Scientist: How does a binder grip a surface where greasy rings sit among small hydroxyl groups and charged side chains? It has to cover nonpolar surface without leaving polar groups stranded away from water. That is the problem at this site on a DUF6508 domain-containing protein from Oscillochloridaceae. Our binder is a nanobody, numbered sequentially along its chain rather than by an antibody scheme.

Target: MISSPNEISLSQLDALLAFLPIFERPGYSFGEWQTQPGVFPYWSASPETSAFIHALHREGFITPFDWGAWPEEARRYTEGGATALATADLTTLRKLMTSYVRADRFTTGTLASLFQSGQITAVLRRLRQIRDAMGAQDQEGQ

Starting nanobody: DVQLQASGGGSVQAGGSLRLSCVASQNLLSIPMMGWYRQVPGSQRERVALIFRDDTYYAGSVEGRFTISRDNAKNSIYLQMNNLKPEDSAVYYCRALYLLWYWGQGTQVTVSS

Modelled complex:
Amino acid sequence: MISSPNEISLSQLDALLAFLPIFERPGYSFGEWQTQPGVFPYWSASPETSAFIHALHREGFITPFDWGAWPEEARRYTEGGATALATADLTTLRKLMTSYVRADRFTTGTLASLFQSGQITAVLRRLRQIRDAMGAQDQEGQ
Amino acid sequence: DVQLQASGGGSVQAGGSLRLSCVASQNLLSIPMMGWYRQVPGSQRERVALIFRDDTYYAGSVEGRFTISRDNAKNSIYLQMNNLKPEDSAVYYCRALYLLWYWGQGTQVTVSS
């Protein structure tokens, strides 16, 4: 049962988490920078990476808020990696991913860097922990 | 924490030269992409020059006149601007990609005819 307009269902979380085994494969290529002389470089996301980015919007994970008012928190979680993410709740992960997607729209390369560094995979790993805890509480109620 | 400090702006006559500098707080070897952008009031910021890995890239309007370089020992990148034109007047910003894009404070370049 959805308890508020901004709640994300377990099935919506599972749709996003389906990408985690793919992104965790050793040596997985999230995309490639395309370069040629005289042309500024651009990044081409892999099919699965592109599908994940679309899934963020489709599943309503990208949420409206003024990401510009949240720059120090976003920097903290980004620079702190998995250690900083260990205490992040679902709302924090949604704000963080929304900040990343919006930053990438204004300046190309942001998502490329975050995928290649492992930051997005770390967000998904934290999301899995939250999802598993939510699922365990539902089963406990039975 | 990446901090970028740009300097070297000023006023010059058309045909003159300026050299912009940008000092980074992070080791430049760990920064995969960095460069210079510029903005005229009322316009979007535009790319001027980039270093990506060991290759350099330029906007067509500045190619042959501007040169981007880096000095890893000084944690600095530079933009040498020769044969300046009034159209080059803008606020110039340095940028670095380290997980996120970071902006330096702008430095004004004014080219008078």

Colleague: The complexes are all computer models, so every structure and binding outcome here is predicted, not measured. At the start, the binder's CDR2 loop lies against the target's Trp33 and the loop carrying Phe40 and Pro41. CDR3 meets the target's helices and the loop around Thr107. Each variant is compared with the parent sequence, the best design up to that point.

Scientist: With Phe52 to Asn in CDR2, does the variant hold onto the target as well as before?

Colleague: No, it is predicted to hold on far less well. Phe52 packs against the target's Trp33, Thr35 and Pro41, whereas with Asn the binder has no reliable placement. A small polar amide is probably a poor substitute for a ring on this largely nonpolar patch.

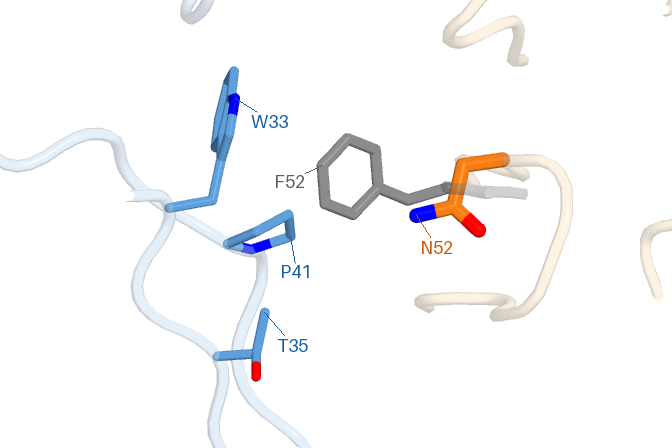
Phe52 to Asn beside the target's Trp33, Thr35 and Pro41, with the old side chain gray, the new one orange and target residues blue. In every panel, a dashed line is a polar contact in that particular model; the description keeps to bonds found in a majority of the models.

Scientist: Is a variant with Phe52 to Trp, Tyr57 to Phe and Ala59 to Leu, all in CDR2, a weaker or stronger partner?

Colleague: Much weaker, the prediction says. Trp52 keeps the target's Trp33 but loses Thr35 and Pro41. Phe57 trades the target's Val39 for Thr35, and Leu59 meets Phe40 as Ala did. The larger ring at 52 may fit poorly, but no mutation can be singled out.

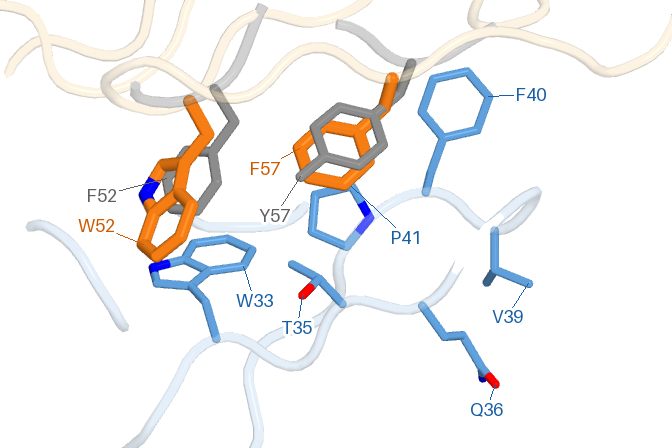
Phe52 to Trp and Tyr57 to Phe, with target residues including Trp33, Thr35, Phe40 and Pro41.

Scientist: After Leu50 to His in CDR2 and Leu100 to Thr in CDR3, how well does this binder bind?

Colleague: Far less well, by prediction. In the parent, Leu50 rests on the target's Phe40, and Leu100 sits among its Thr78, Tyr100 and Leu114. The variant has no trustworthy pose. Both nonpolar contacts receive more polar side chains, and either could be responsible.

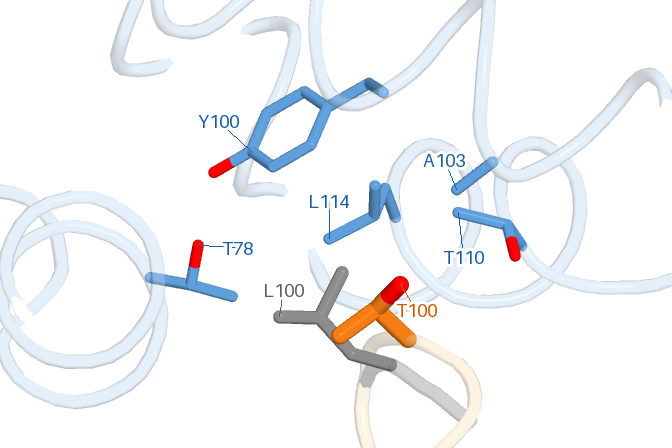
Leu100 to Thr near the target's Thr78, Tyr100 and Leu114.

Scientist: Does the Asp54 to Gly variant, in CDR2, keep its hold?

Colleague: Yes, the modelled hold is about the same. Neither residue makes steady contact with the target, which may be why losing the charge matters little. The parent stays unchanged.

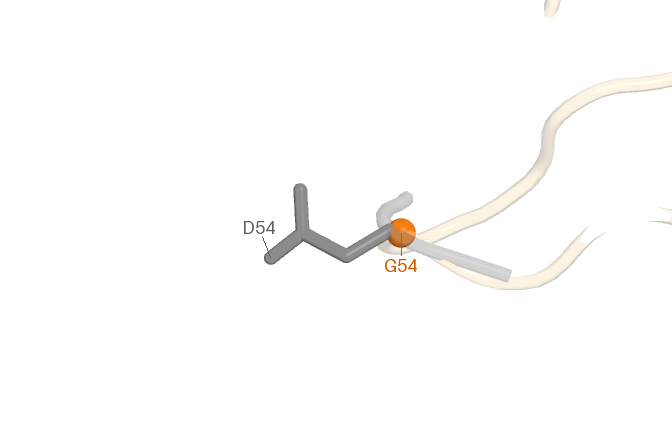
Asp54 to Gly, with no target residue near enough to draw.

Scientist: Do Leu50 to Phe and, in CDR3, Trp101 to Leu make a weaker or stronger partner?

Colleague: Weaker, in the model. Phe50 still meets the target's Phe40. Trp101, however, packs against the target's Thr107 and hydrogen-bonds to the Thr108 backbone, a bond Leu's side chain cannot make. Leu101 lies by the target's Ala74 and Arg75 instead, and the binder's Leu99 loses its backbone hydrogen bond to the target's Ser113. This suggests Trp101 positions CDR3, though Phe50 could contribute to the loss.

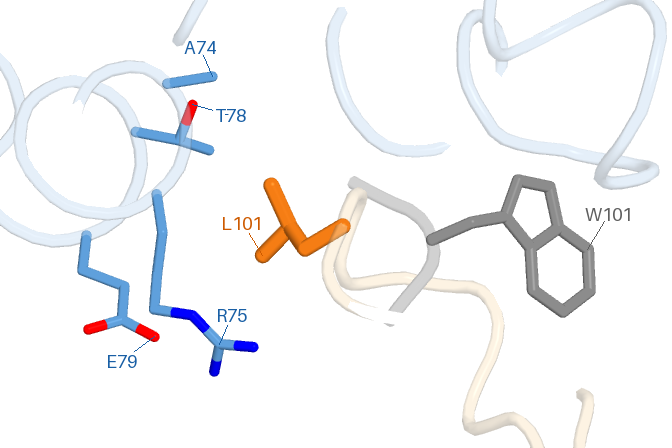
Trp101 to Leu, with the old binder laid onto the new pose beside the target's Ala74, Arg75, Thr78 and Glu79.

Scientist: How well does it bind after Tyr58 to Arg in CDR2?

Colleague: About as well as before, by prediction. Both side chains only graze the target's Phe40, so this position seems peripheral. We keep Tyr.

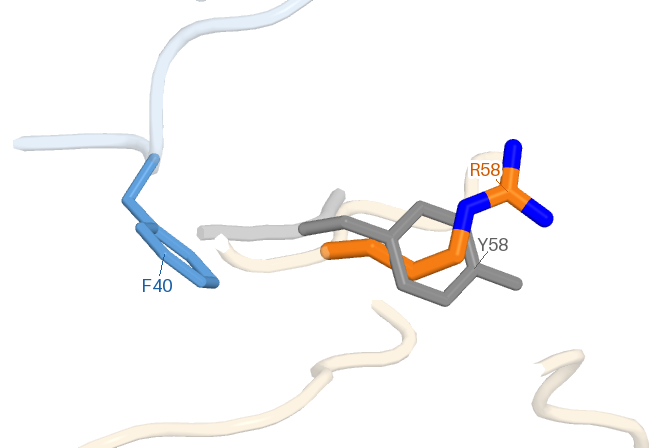
Tyr58 to Arg near the target's Phe40.

Scientist: With Tyr102 to His in CDR3, does it still hold on as well?

Colleague: Yes, and it is predicted to hold on better. Tyr102 hydrogen-bonds to the target's Glu79, while His only brushes Arg75 and Glu79. The contacts don't explain the gain, although an exposed hydrogen bond often adds little because water competes for it. His102 enters the parent sequence.

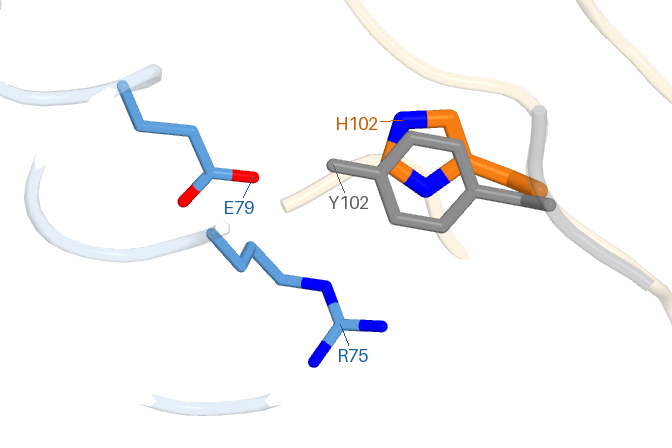
Tyr102 to His beside the target's Arg75 and Glu79.

Scientist: Is the Leu97 to Gln variant, in CDR3, a weaker or stronger partner?

Colleague: Weaker, it is predicted. Leu97 lies against the target's Gly109 and Ser113, and Gln retains only Ser113. Nearby, the binder's Leu99 and Leu100 both leave the target's Thr78, and Leu99 loses its hydrogen bond to Ser113. Leucine's branched, nonpolar shape may help seat the whole loop.

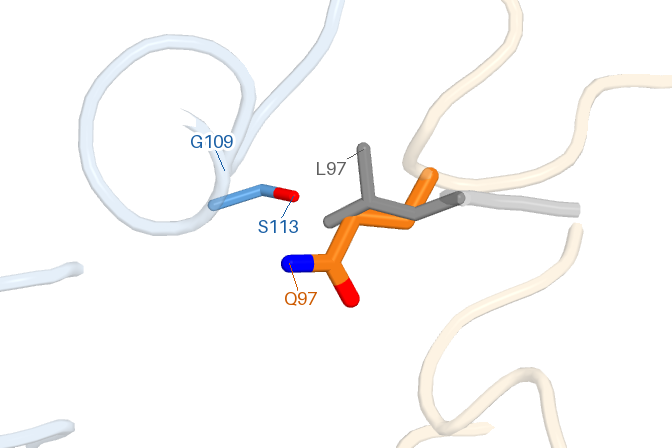
Leu97 to Gln beside the target's Gly109 and Ser113.

Scientist: And after Asp54 to Gly, now alongside His102?

Colleague: Predicted binding is about unchanged. Position 54 again has no lasting contact with either side chain, and Asp stays.

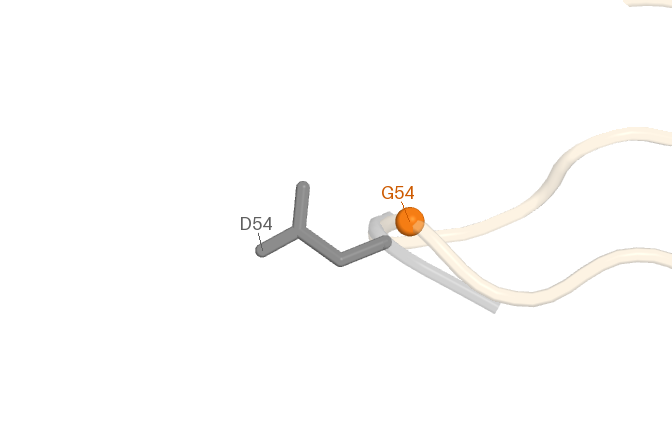
Asp54 to Gly, with no target residue within drawing range.

Scientist: Does the Leu100 to Val variant hold on as well as its parent?

Colleague: No, the computed hold is weaker. Leu reaches the target's Thr78, Tyr100 and Leu114, but Val reaches only Leu114. Both are nonpolar, so length and shape seem to matter here too.

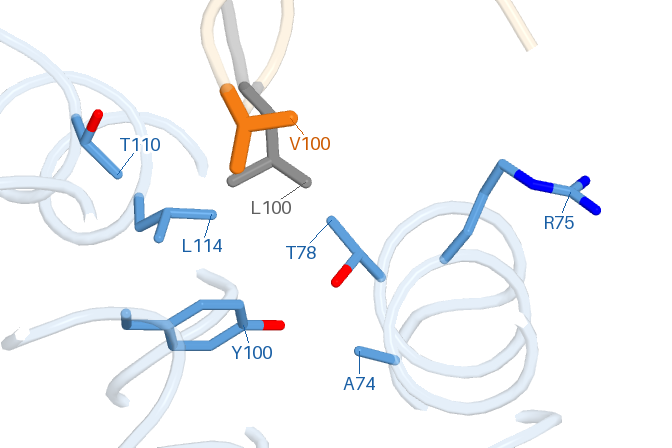
Leu100 to Val among target residues including Thr78, Tyr100 and Leu114.

Scientist: Is Ala59 to Ser with Leu97 to Met a weaker or stronger partner?

Colleague: Weaker, the model suggests. Ser59 sits closer to the target's Phe40, and Met97 keeps Gly109 and Ser113. Despite some new contacts elsewhere, the binder's Leu99 and Leu100 lose the same ones as with Gln97. That hints at a need for branching at 97, although Ser59 cannot be excluded.

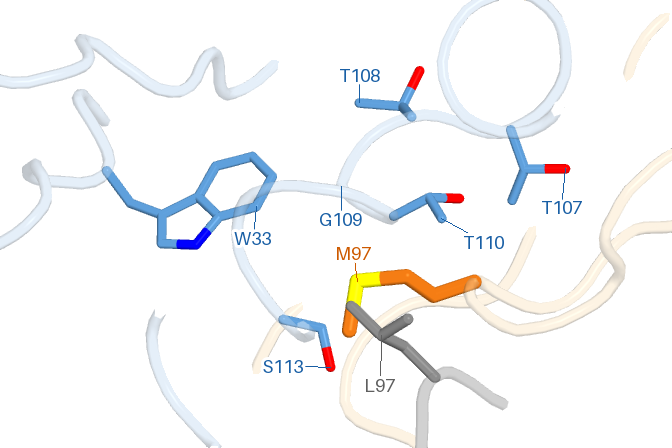
Leu97 to Met with target residues including Gly109 and Ser113.

Scientist: After Phe52 to Leu and Leu97 to Phe, how well does it bind?

Colleague: Much less well, according to the prediction. The parent has a ring against the target's Trp33 and a leucine against Gly109. With those swapped, no convincing pose emerges. Both remain hydrophobic, so shape is the likely issue, at either position or both.

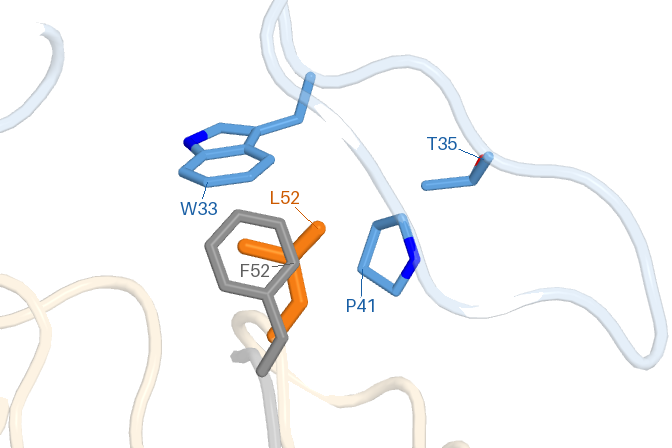
Phe52 to Leu beside the target's Trp33, Thr35 and Pro41.

Scientist: With Ile31 to Phe in CDR1, plus Tyr98 to Lys and His102 to Tyr in CDR3, does it hold on as well?

Colleague: Yes, about as well in the model. Position 31 stays out of steady contact. Tyr98 only skims the target's Ser113, whereas Lys98 makes a backbone hydrogen bond with it. Tyr102 regains the bond to the target's Glu79 and packs against Arg75. The added contacts bring no net gain, perhaps because the mutations offset one another, and the parent stands.

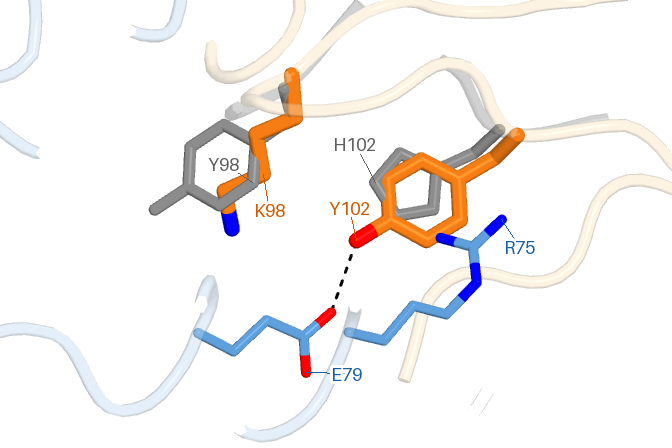
His102 to Tyr and Tyr98 to Lys, with the target's Arg75 and Glu79.

Scientist: Is a variant with Leu29 to Ser in CDR1, Phe52 to Val and Tyr98 to Arg weaker or stronger?

Colleague: Far weaker by prediction, with no dependable pose. In the parent, Leu29 has no steady contact and Tyr98 hardly any. Losing Phe52's ring from the target's Trp33, Thr35 and Pro41 is therefore the likeliest cause, though it isn't isolated.

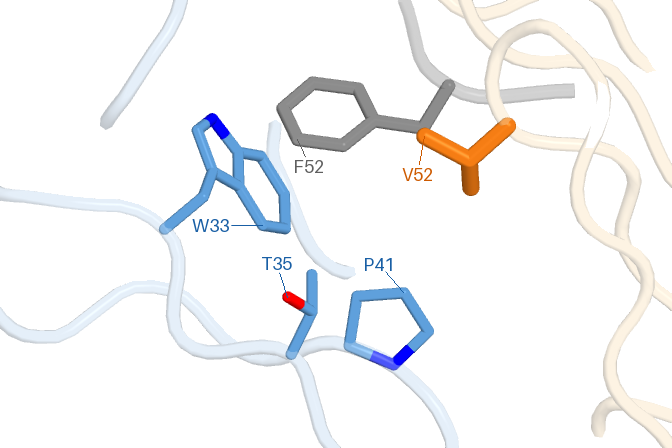
Phe52 to Val near the target's Trp33, Thr35 and Pro41.

Scientist: After Leu50 to Trp and Asp55 to Lys, both in CDR2, how well does it bind?

Colleague: Better, it is predicted. Leu50 touches the target's Phe40 and Pro41, and Trp extends that to Thr108, although the binder's Phe52 slips off Pro41. The broad indole plausibly bridges the two target loops. Position 55 makes no steady contact before or after, but its charge reversal could also help. Both mutations join the parent sequence.

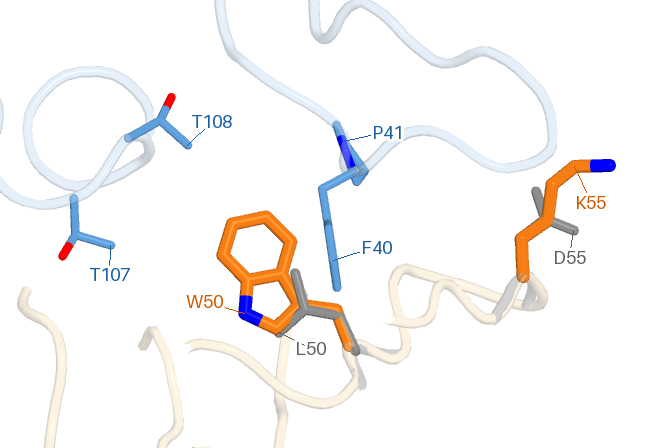
Leu50 to Trp and Asp55 to Lys, with the target's Phe40, Pro41, Thr107 and Thr108.

Scientist: With Leu29 to Asp, Tyr58 to Phe and, in CDR3, Arg95 to Ser, does it still hold on as well?

Colleague: Yes, and the predicted hold is better still. Position 29 stays clear of the target, and 58 still only grazes its Phe40. Arg95 packs against and hydrogen-bonds to the target's Thr107, while Ser has no steady contact. The binder's framework Tyr37 now meets Thr107, Trp50 reaches the target's Trp33, and Phe52 regains Pro41. Removing the long arginine may let the surfaces settle together, but the credit belongs to the group, and all three are kept.

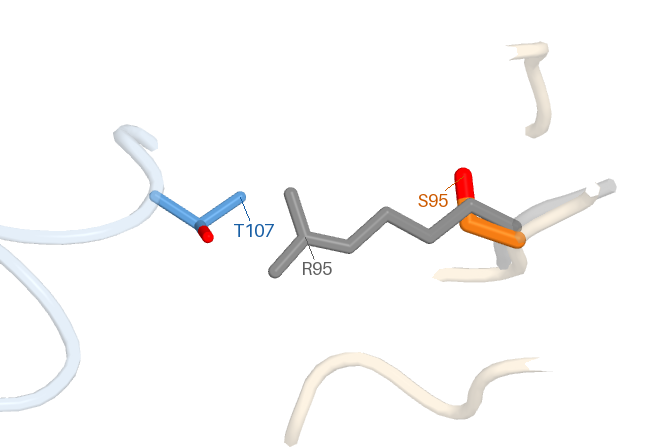
Arg95 to Ser beside the target's Thr107.

Scientist: Which design is best overall?

Colleague: That last variant, which carries Asp29, Trp50, Lys55, Phe58, Ser95 and His102. It is predicted to bind far better than the starting nanobody, with a confidently modelled interface.

Final nanobody: DVQLQASGGGSVQAGGSLRLSCVASQNLDSIPMMGWYRQVPGSQRERVAWIFRDKTYFAGSVEGRFTISRDNAKNSIYLQMNNLKPEDSAVYYCSALYLLWHWGQGTQVTVSS

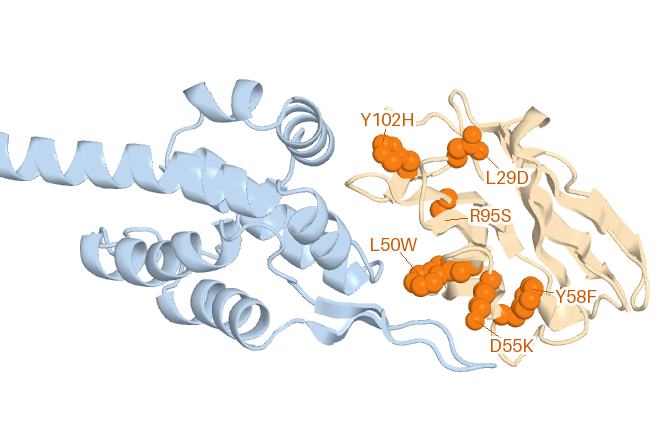
The whole final complex, with the target pale blue, the binder pale orange and side chains that differ from the start as orange spheres.

Scientist: So what does this target want from a binder?

Colleague: The predictions favor aromatic CDR2 side chains over the target's Trp33, Phe40 and Pro41: Phe at 52 and Trp at 50, with Tyr57 alongside. In CDR3 they favor Leu97 against the target's Gly109 and Ser113, and Leu100 reaching its Thr78, Tyr100 and Leu114. These appear to support the backbone hydrogen bond from the binder's Leu99, as does Trp101 at the target's Thr107 and Thr108.

The favored design has a small residue at 95 and His at 102, giving up hydrogen bonds at both, while 54 and 58 seem tolerant. The predictions argue against replacing Phe52, shortening Leu100, putting a polar or unbranched side chain at 97, or otherwise pulling CDR3 away from the target's Thr78 and Ser113.